The target is a bacterial DUF2750 domain-containing protein.

Target sequence: MSYKAYPFFRDILINECIYFASKNKKLVRLNYKSEAYVGVWTEESVAVSFLTSRDIPFDKVVKMDVDRFATYELDELFDEQDHIIMNQTMEEEGHLLNVVAVTQEVMTELDKIRIKEFVQDVAKYDEVYGLTKKGSKQFILISENDSDEKKPHIMPVWSIKNRALKVRDEDFEECDLITIEGSVFGEWLDELRDDHKAVAIDLKTGVVGTIVSAQKLSNELTF

Starting binder: RRRRRRRFYFRLKNAKIIDETDDDDDGNSTVTVVVTDPGGDEIPIIIQFINYEAWLERREERRR

Predicted structure:
């Protein structure tokens, strides 16, 4: 069954965060049908209300940005077969979810939303921001150095200047910001496609971000 | 492990260059750097530089 039909899924797409409870630096587990699973909520107040009403010990409720959770904490805290209980309350038992599977579905839908928003912004404002080597018009692309596998080089770009500046200042301070007309960028994607490049759109500091092939992005920009 | 997510994203601040190429005929070049994350892990990454002005010149020639 797709997780997309549940209200919690929409809440995560909107809020882009989830909440856990911790005790002694461990995630609090909740009872569900005679088994214990890590509890997760989409709202802090709901978590606090439930935990206090059931006298479940906890030190704090931890907010986790969904991009950071998907990038780091998912693999650190969970195995592929682990389940969580989403949104258990006094009124509802919540939903038993495979944590890897639901996270993958959330990130897939966020990518779709973010690609659509990027395309809409570029079509409306005709501006794309990128990063160049300081003092040059040489755009940067990044890939992992993996001797056993060719990975695509990824060009970071933004549709919103302030987002680009924030990331440049934090992670790429030796680079210059450059602006390209959106229509010219669209033409350039044809060459990037032929070279099998990918694009990271509206990248945020320190997370995997939304990576889209030059081919797919070129197709989206035309309509 | 790698199948589940990328360990991508690094600051280029304090990156150590370990290899670089001269610009090719199209004005493109490559640099391999090592970036140290806050936990002390050294992560090699490849930075490619692609010459936008050279592409613009080819575009203008095609538009003639």

Nothing here was measured; all structures and effects on binding are computed predictions.

Binder Tyr9 touches target Gly206, and binder Phe49 lies against target Lys133, Gln138 and Ile140. Which way, if any, does Tyr9→Arg + Phe49→Met move predicted binding?

Sharply downward. The binder can no longer be placed reliably, so contacts cannot show which lost ring matters. The starting design stays.

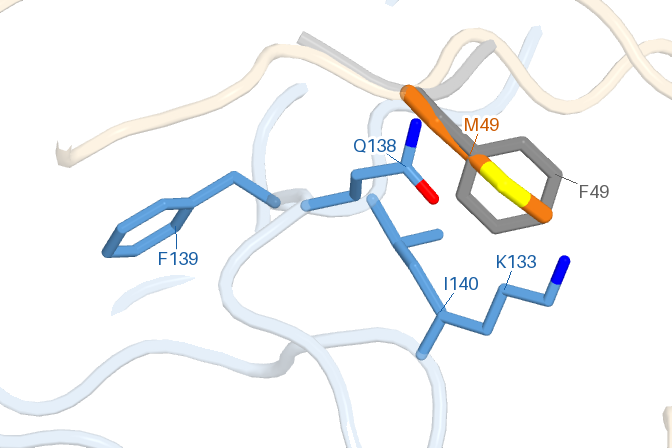
Phe49→Met beside target Lys133, Gln138 and Ile140, with the old side chain gray, the new one orange and target residues blue. Only one of the repeated predictions is pictured each time, with dashes for its possible hydrogen bonds; the text counts only contacts that most of the models share.

Binder Pro44 and Gln48 pair backbones with target Asn145 and Leu141; Gln48 also touches target His153 and hydrogen-bonds to Lys197. Would skipping Pro44→Ile + Gln48→Leu mean missing a better binder?

Yes, predicted binding improves, and both mutations are kept. The backbone bonds survive, the Lys197 bond goes, and binder Ile43 meets target Glu144. Isoleucine may suit a strand better than proline, though neither mutation is tested alone.

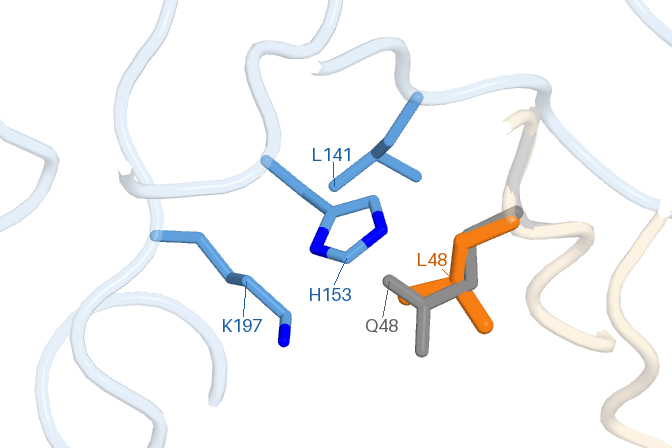
Gln48→Leu beside target Leu141, His153 and Lys197.

Binder Arg5 only grazes target Asp75, as Ile45 does target Ile142 and Ser143, and Asn51 target Lys137 and Gln138. Does Arg5→Met + Ile45→His + Asn51→Arg cost any binding?

Yes, the predicted loss is large, and the step is discarded. No trustworthy complex emerges to explain why.

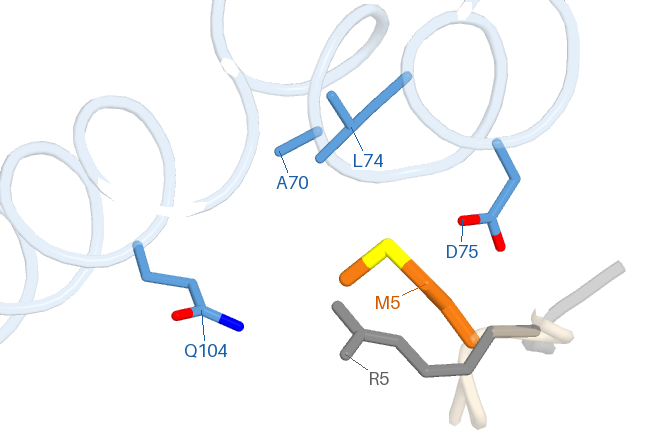
Arg5→Met near target Leu74, Asp75 and Gln104.

Binder Arg5 brushes target Asp75, Arg7 touches target Val208, and Phe10 nestles among target Ile142, Ile154, Phe172, Ala200 and Leu203. What is expected of Arg5→Lys + Arg7→Ala + Phe10→Val?

Probably unchanged binding, so the best design so far stands. Val10 has no stable contact, but binder Lys5, Ala7 and Phe8 reach target Val208, Val207 and Ile211 respectively, perhaps compensating.

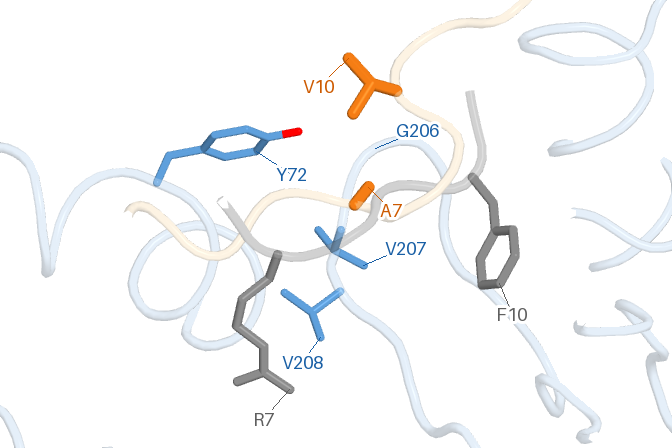
Arg7→Ala + Phe10→Val near target Tyr72, Val207 and Val208, with the old binder overlaid on the new pose.

Binder Ile50 pairs backbones with target Phe139 and rests on Leu141. Does Ile50→Lys hurt binding?

No, it is predicted to help, and it carries forward. Lys50 keeps both contacts, extends along target Trp188 and Leu192, and forms salt bridges with Glu191 and Asp195. Lysine likely fits because its long carbon stem covers hydrophobic surface while its charged tip reaches the acids.

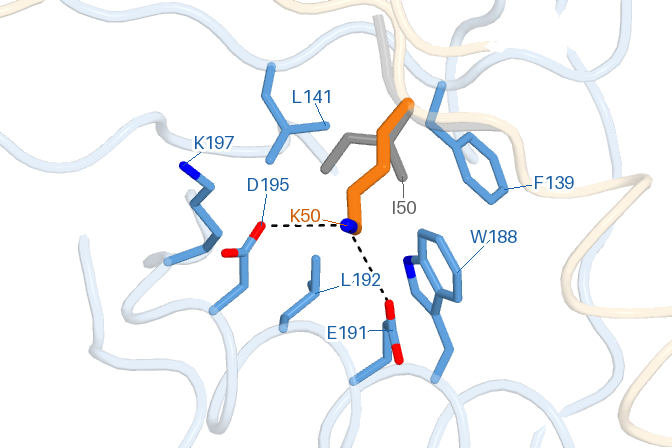
Ile50→Lys among target Leu141, Trp188, Glu191 and Asp195.

Binder Lys50 now holds those salt bridges, while Tyr52 bonds to the backbone of target Lys137 and sits among Phe139, Ile178, Val184 and Trp188. Would passing over Lys50→Leu + Tyr52→Phe forfeit a better binder?

No, predicted binding is about the same, and the pair is not adopted. Leu50 loses the salt bridges but still reaches target Trp188, and binder Arg58 bridges to target Glu191 instead. Phe52 fills much the same pocket. Packing may therefore matter here more than lysine's charge or tyrosine's hydroxyl.

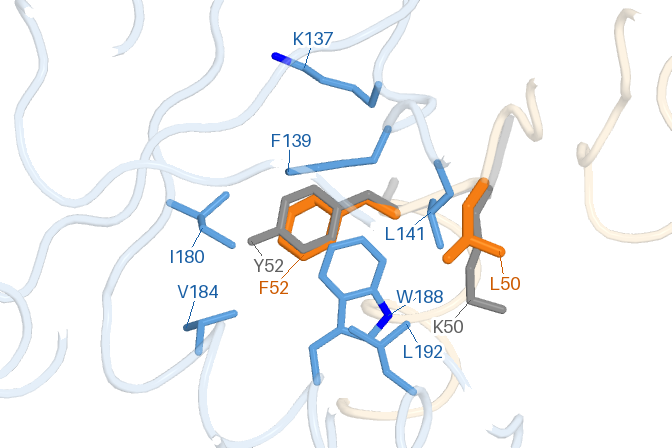
Lys50→Leu + Tyr52→Phe among target Phe139, Leu141, Val184 and Trp188.

Binder Phe10 occupies the hydrophobic patch around target Ile154, and Phe49 covers target Lys133, Gln138 and Ile140. Is there a price for Phe10→Leu + Phe49→His?

No, modelled binding holds, though neither mutation is retained. Leu10 finds no lasting partner, and His49 leaves Ile140. A new salt bridge from binder Lys13 to target Glu173 may offset those losses.

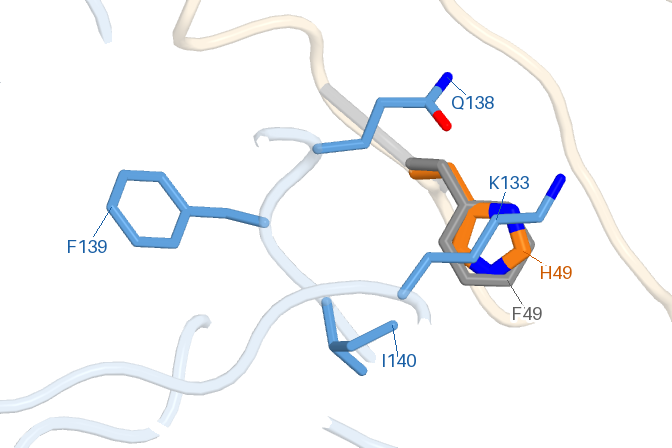
Phe49→His beside target Lys133, Gln138 and Ile140.

Binder Gly39 has no consistent contact, and Ile45 touches target Ile142. What should we expect from Gly39→Tyr + Ile45→Leu?

Predicted binding improves, making this the best design so far. Tyr39 lies against target Tyr72 and Glu76 and hydrogen-bonds to Glu73, while Leu45 spans target Ile142 and Glu144. Both cover more surface, so either could supply the gain.

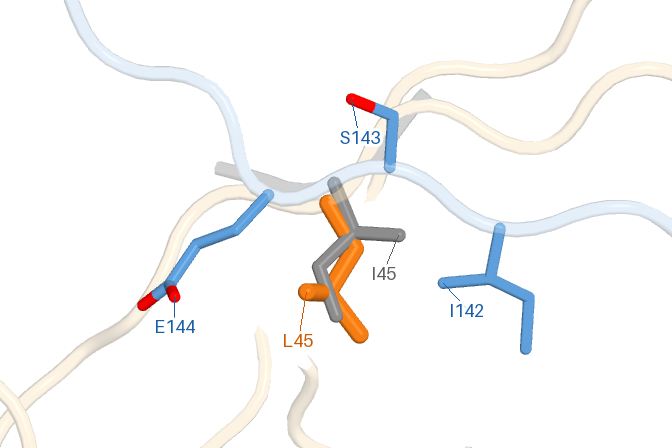
Ile45→Leu beside target Ile142, Ser143 and Glu144.

Binder Arg6 skims target Thr71, Glu144 and Val208; Phe8 touches target Ile154 and Ile211; Ile46 pairs backbones with target Ser143 and touches Asn145. Does Arg6→Leu + Phe8→Pro + Ile46→Thr harm binding?

No, the prediction improves, and all three are kept. Leu6 gains a backbone bond to target Ala70 and settles against Leu74, Thr103 and Gln104. Pro8 retains the ring's partners, and Thr46 keeps only the backbone bond. Binder Arg5 also bridges to target Glu144. Better anchoring of the N-terminal loop is a plausible cause, but no single mutation can be credited.

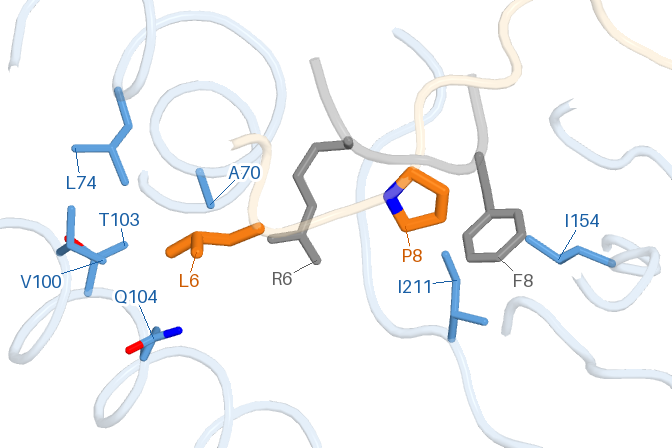
Arg6→Leu + Phe8→Pro among target Ala70, Leu74, Ile154 and Ile211.

Binder Leu12 touches target Ile142 and Phe172, Tyr39 hydrogen-bonds to target Glu73, and Arg59 forms a salt bridge with target Glu187. In what direction, if any, does Leu12→Tyr + Tyr39→Met + Arg59→Met shift predicted binding?

Steeply downward, so the step is dropped. Tyr12 leaves its hydrophobic partners for target Glu174, Met39 loses the hydrogen bond, and neutral Met59 cannot form the salt bridge. Losses at three separate sites probably add up.

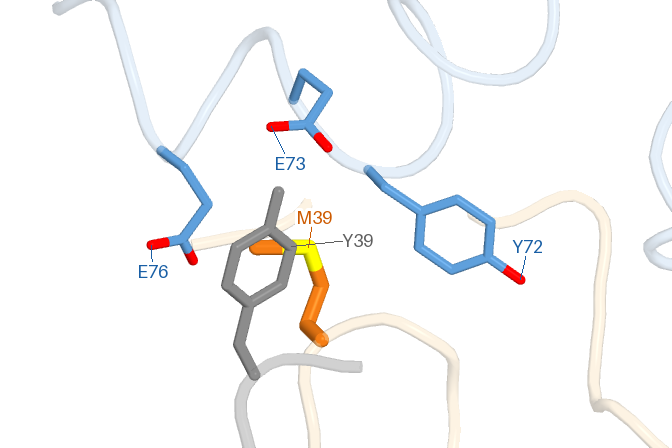
Tyr39→Met beside target Tyr72, Glu73 and Glu76.

Binder Tyr9 now leans on target Tyr72, and Thr46 pairs backbones with target Ser143. Would leaving out Tyr9→Phe + Thr46→Ile mean missing an improvement?

No, predicted binding declines, and the pair is left out. Both contacts persist, and Ile46 regains target Asn145, so the mutated residues' contacts do not explain the decline. The loop may shift unfavorably, since binder Pro8 leaves target Ile154 and binder Phe10 leaves target Leu203.

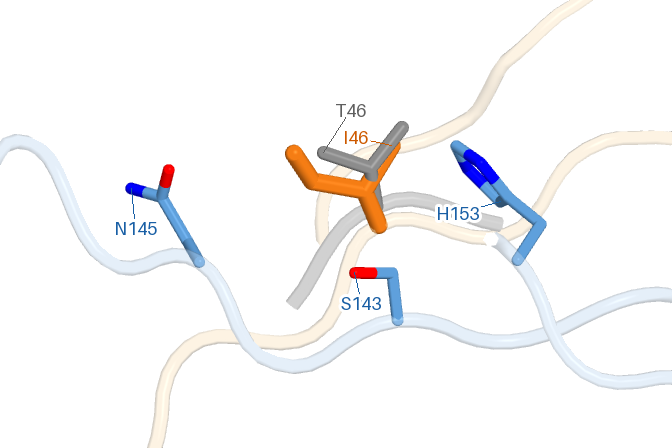
Thr46→Ile beside target Ser143, Asn145 and His153.

Binder Tyr9 touches target Tyr72, and Tyr52 fills the pocket between target Phe139 and Trp188. Does Tyr9→Ile + Tyr52→Met cost anything?

Yes, computed binding falls, and both tyrosines stay. Ile9 still meets Tyr72, but Met52 loses target Ile178, Val184 and the Lys137 backbone bond. A flexible chain may fill this pocket less well than a ring.

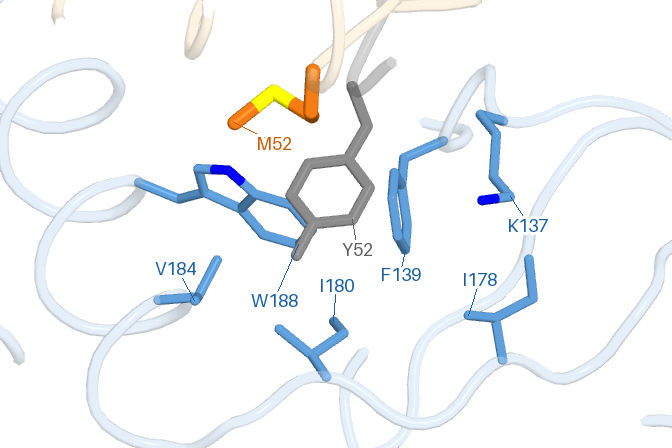
Tyr52→Met among target Phe139, Ile178, Val184 and Trp188.

With binder Tyr9 on target Tyr72 and binder Leu45 on target Ile142 and Glu144, what is the expected outcome of Tyr9→Phe + Leu45→Ile?

Weaker predicted binding, so nothing carries forward. Phe9 keeps its partner, whereas Ile45 only brushes the target. Leucine's shape may fit better, although Tyr9→Phe features in an earlier decline and could also be responsible.

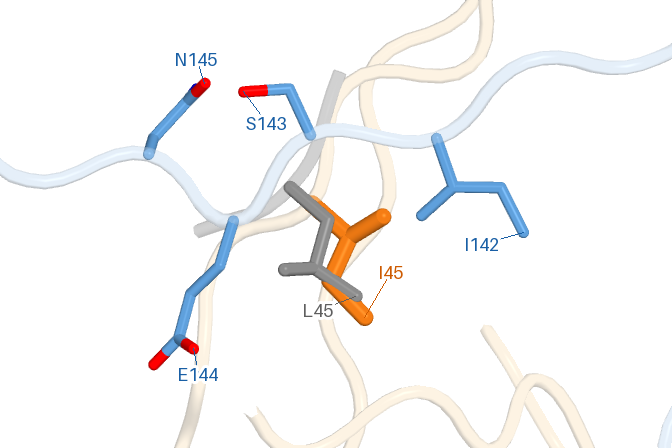
Leu45→Ile beside target Ile142, Glu144 and Asn145.

Binder Lys13 and Ser29 scarcely reach target Glu170 and Gln138, respectively. Does Lys13→Ser + Ser29→Asp hurt binding?

Yes, it is predicted to, and the step is set aside. Ser13 gains a backbone bond to target Asp171 and Asp29 a salt bridge to target Lys133, but binder Pro8 and Phe10 lose hydrophobic contacts. That loss, or reduced positive charge against an acidic target, may outweigh the new bonds.

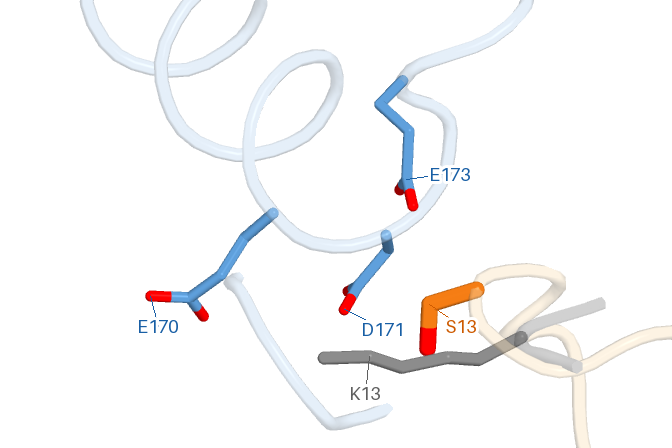
Lys13→Ser near target Glu170, Asp171 and Glu173.

Binder Tyr52 contacts target Phe139, Ile178, Val184 and Trp188 and bonds to the Lys137 backbone. Which way, if any, does Tyr52→Leu send predicted binding?

Far downward, so tyrosine stays. Leu52 holds only Phe139 and Trp188. This lone mutation, set beside the earlier tolerance of phenylalanine, suggests that the pocket needs an aromatic ring's breadth and that hydrophobicity alone is insufficient.

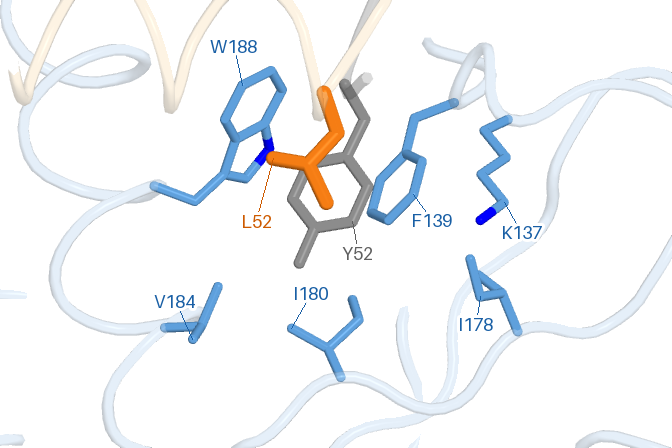
Tyr52→Leu among target Phe139, Ile178, Val184 and Trp188.

Binder Ile47 rests on target Ile140, Asn51 grazes target Lys137, Gln138 and Trp188, and Tyr52 fills its pocket. Would omitting Ile47→Met + Asn51→Ile + Tyr52→Pro sacrifice a better binder?

No, predicted binding drops greatly, and the step is rejected. Met47 slips off Ile140, Ile51 settles on Gln138, and Pro52 keeps only target Phe139 and Trp188. Proline lacks both an aromatic ring and a backbone NH, which probably contributes.

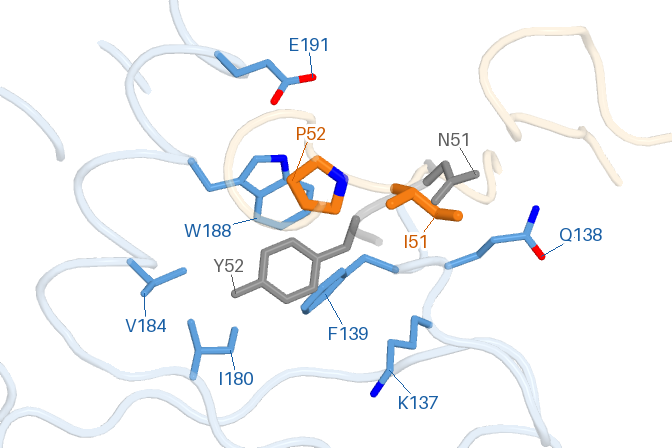
Asn51→Ile + Tyr52→Pro among target Lys137, Gln138, Phe139 and Trp188.

The best design overall carries Arg6→Leu + Phe8→Pro + Gly39→Tyr + Pro44→Ile + Ile45→Leu + Ile46→Thr + Gln48→Leu + Ile50→Lys. It is predicted to bind far better than the start, with a confidently modelled interface.

Final binder: RRRRRLRPYFRLKNAKIIDETDDDDDGNSTVTVVVTDPYGDEIILTILFKNYEAWLERREERRR

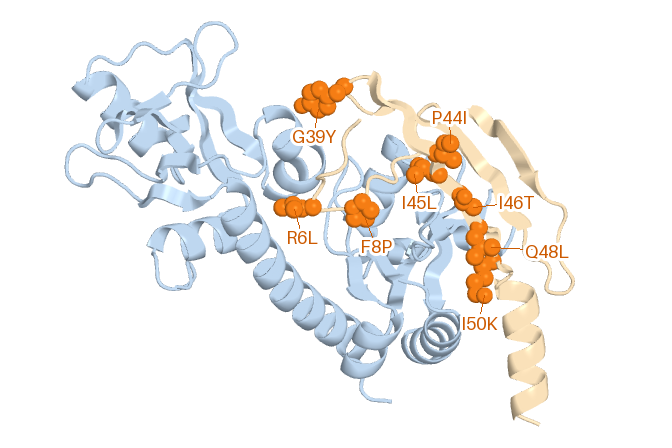
The final complex, with the target pale blue, the binder pale orange and side chains that differ from the start as orange spheres.

The predictions favor a binder strand whose positions 44, 46, 48 and 50 pair backbones with target Asn145, Ser143, Leu141 and Phe139. Its side chains are mostly hydrophobic, including Leu45 and Ile47, with a residue at 50 long enough to reach target Trp188. The clearest preference is an aromatic ring at binder position 52. Beyond it, binder Trp55 covers target Val184 and Trp188, and binder Arg59 pairs with target Glu187.

In the binder's loops, the predictions favor nonpolar Leu6, Pro8 and Leu12, tyrosines at 9 and 39, and arginines facing the target's acids, though this evidence comes from combined mutations. They disfavor aliphatic residues or proline at 52, stripping several anchors at once, and trading the N-terminal loop's hydrophobic packing for new polar bonds.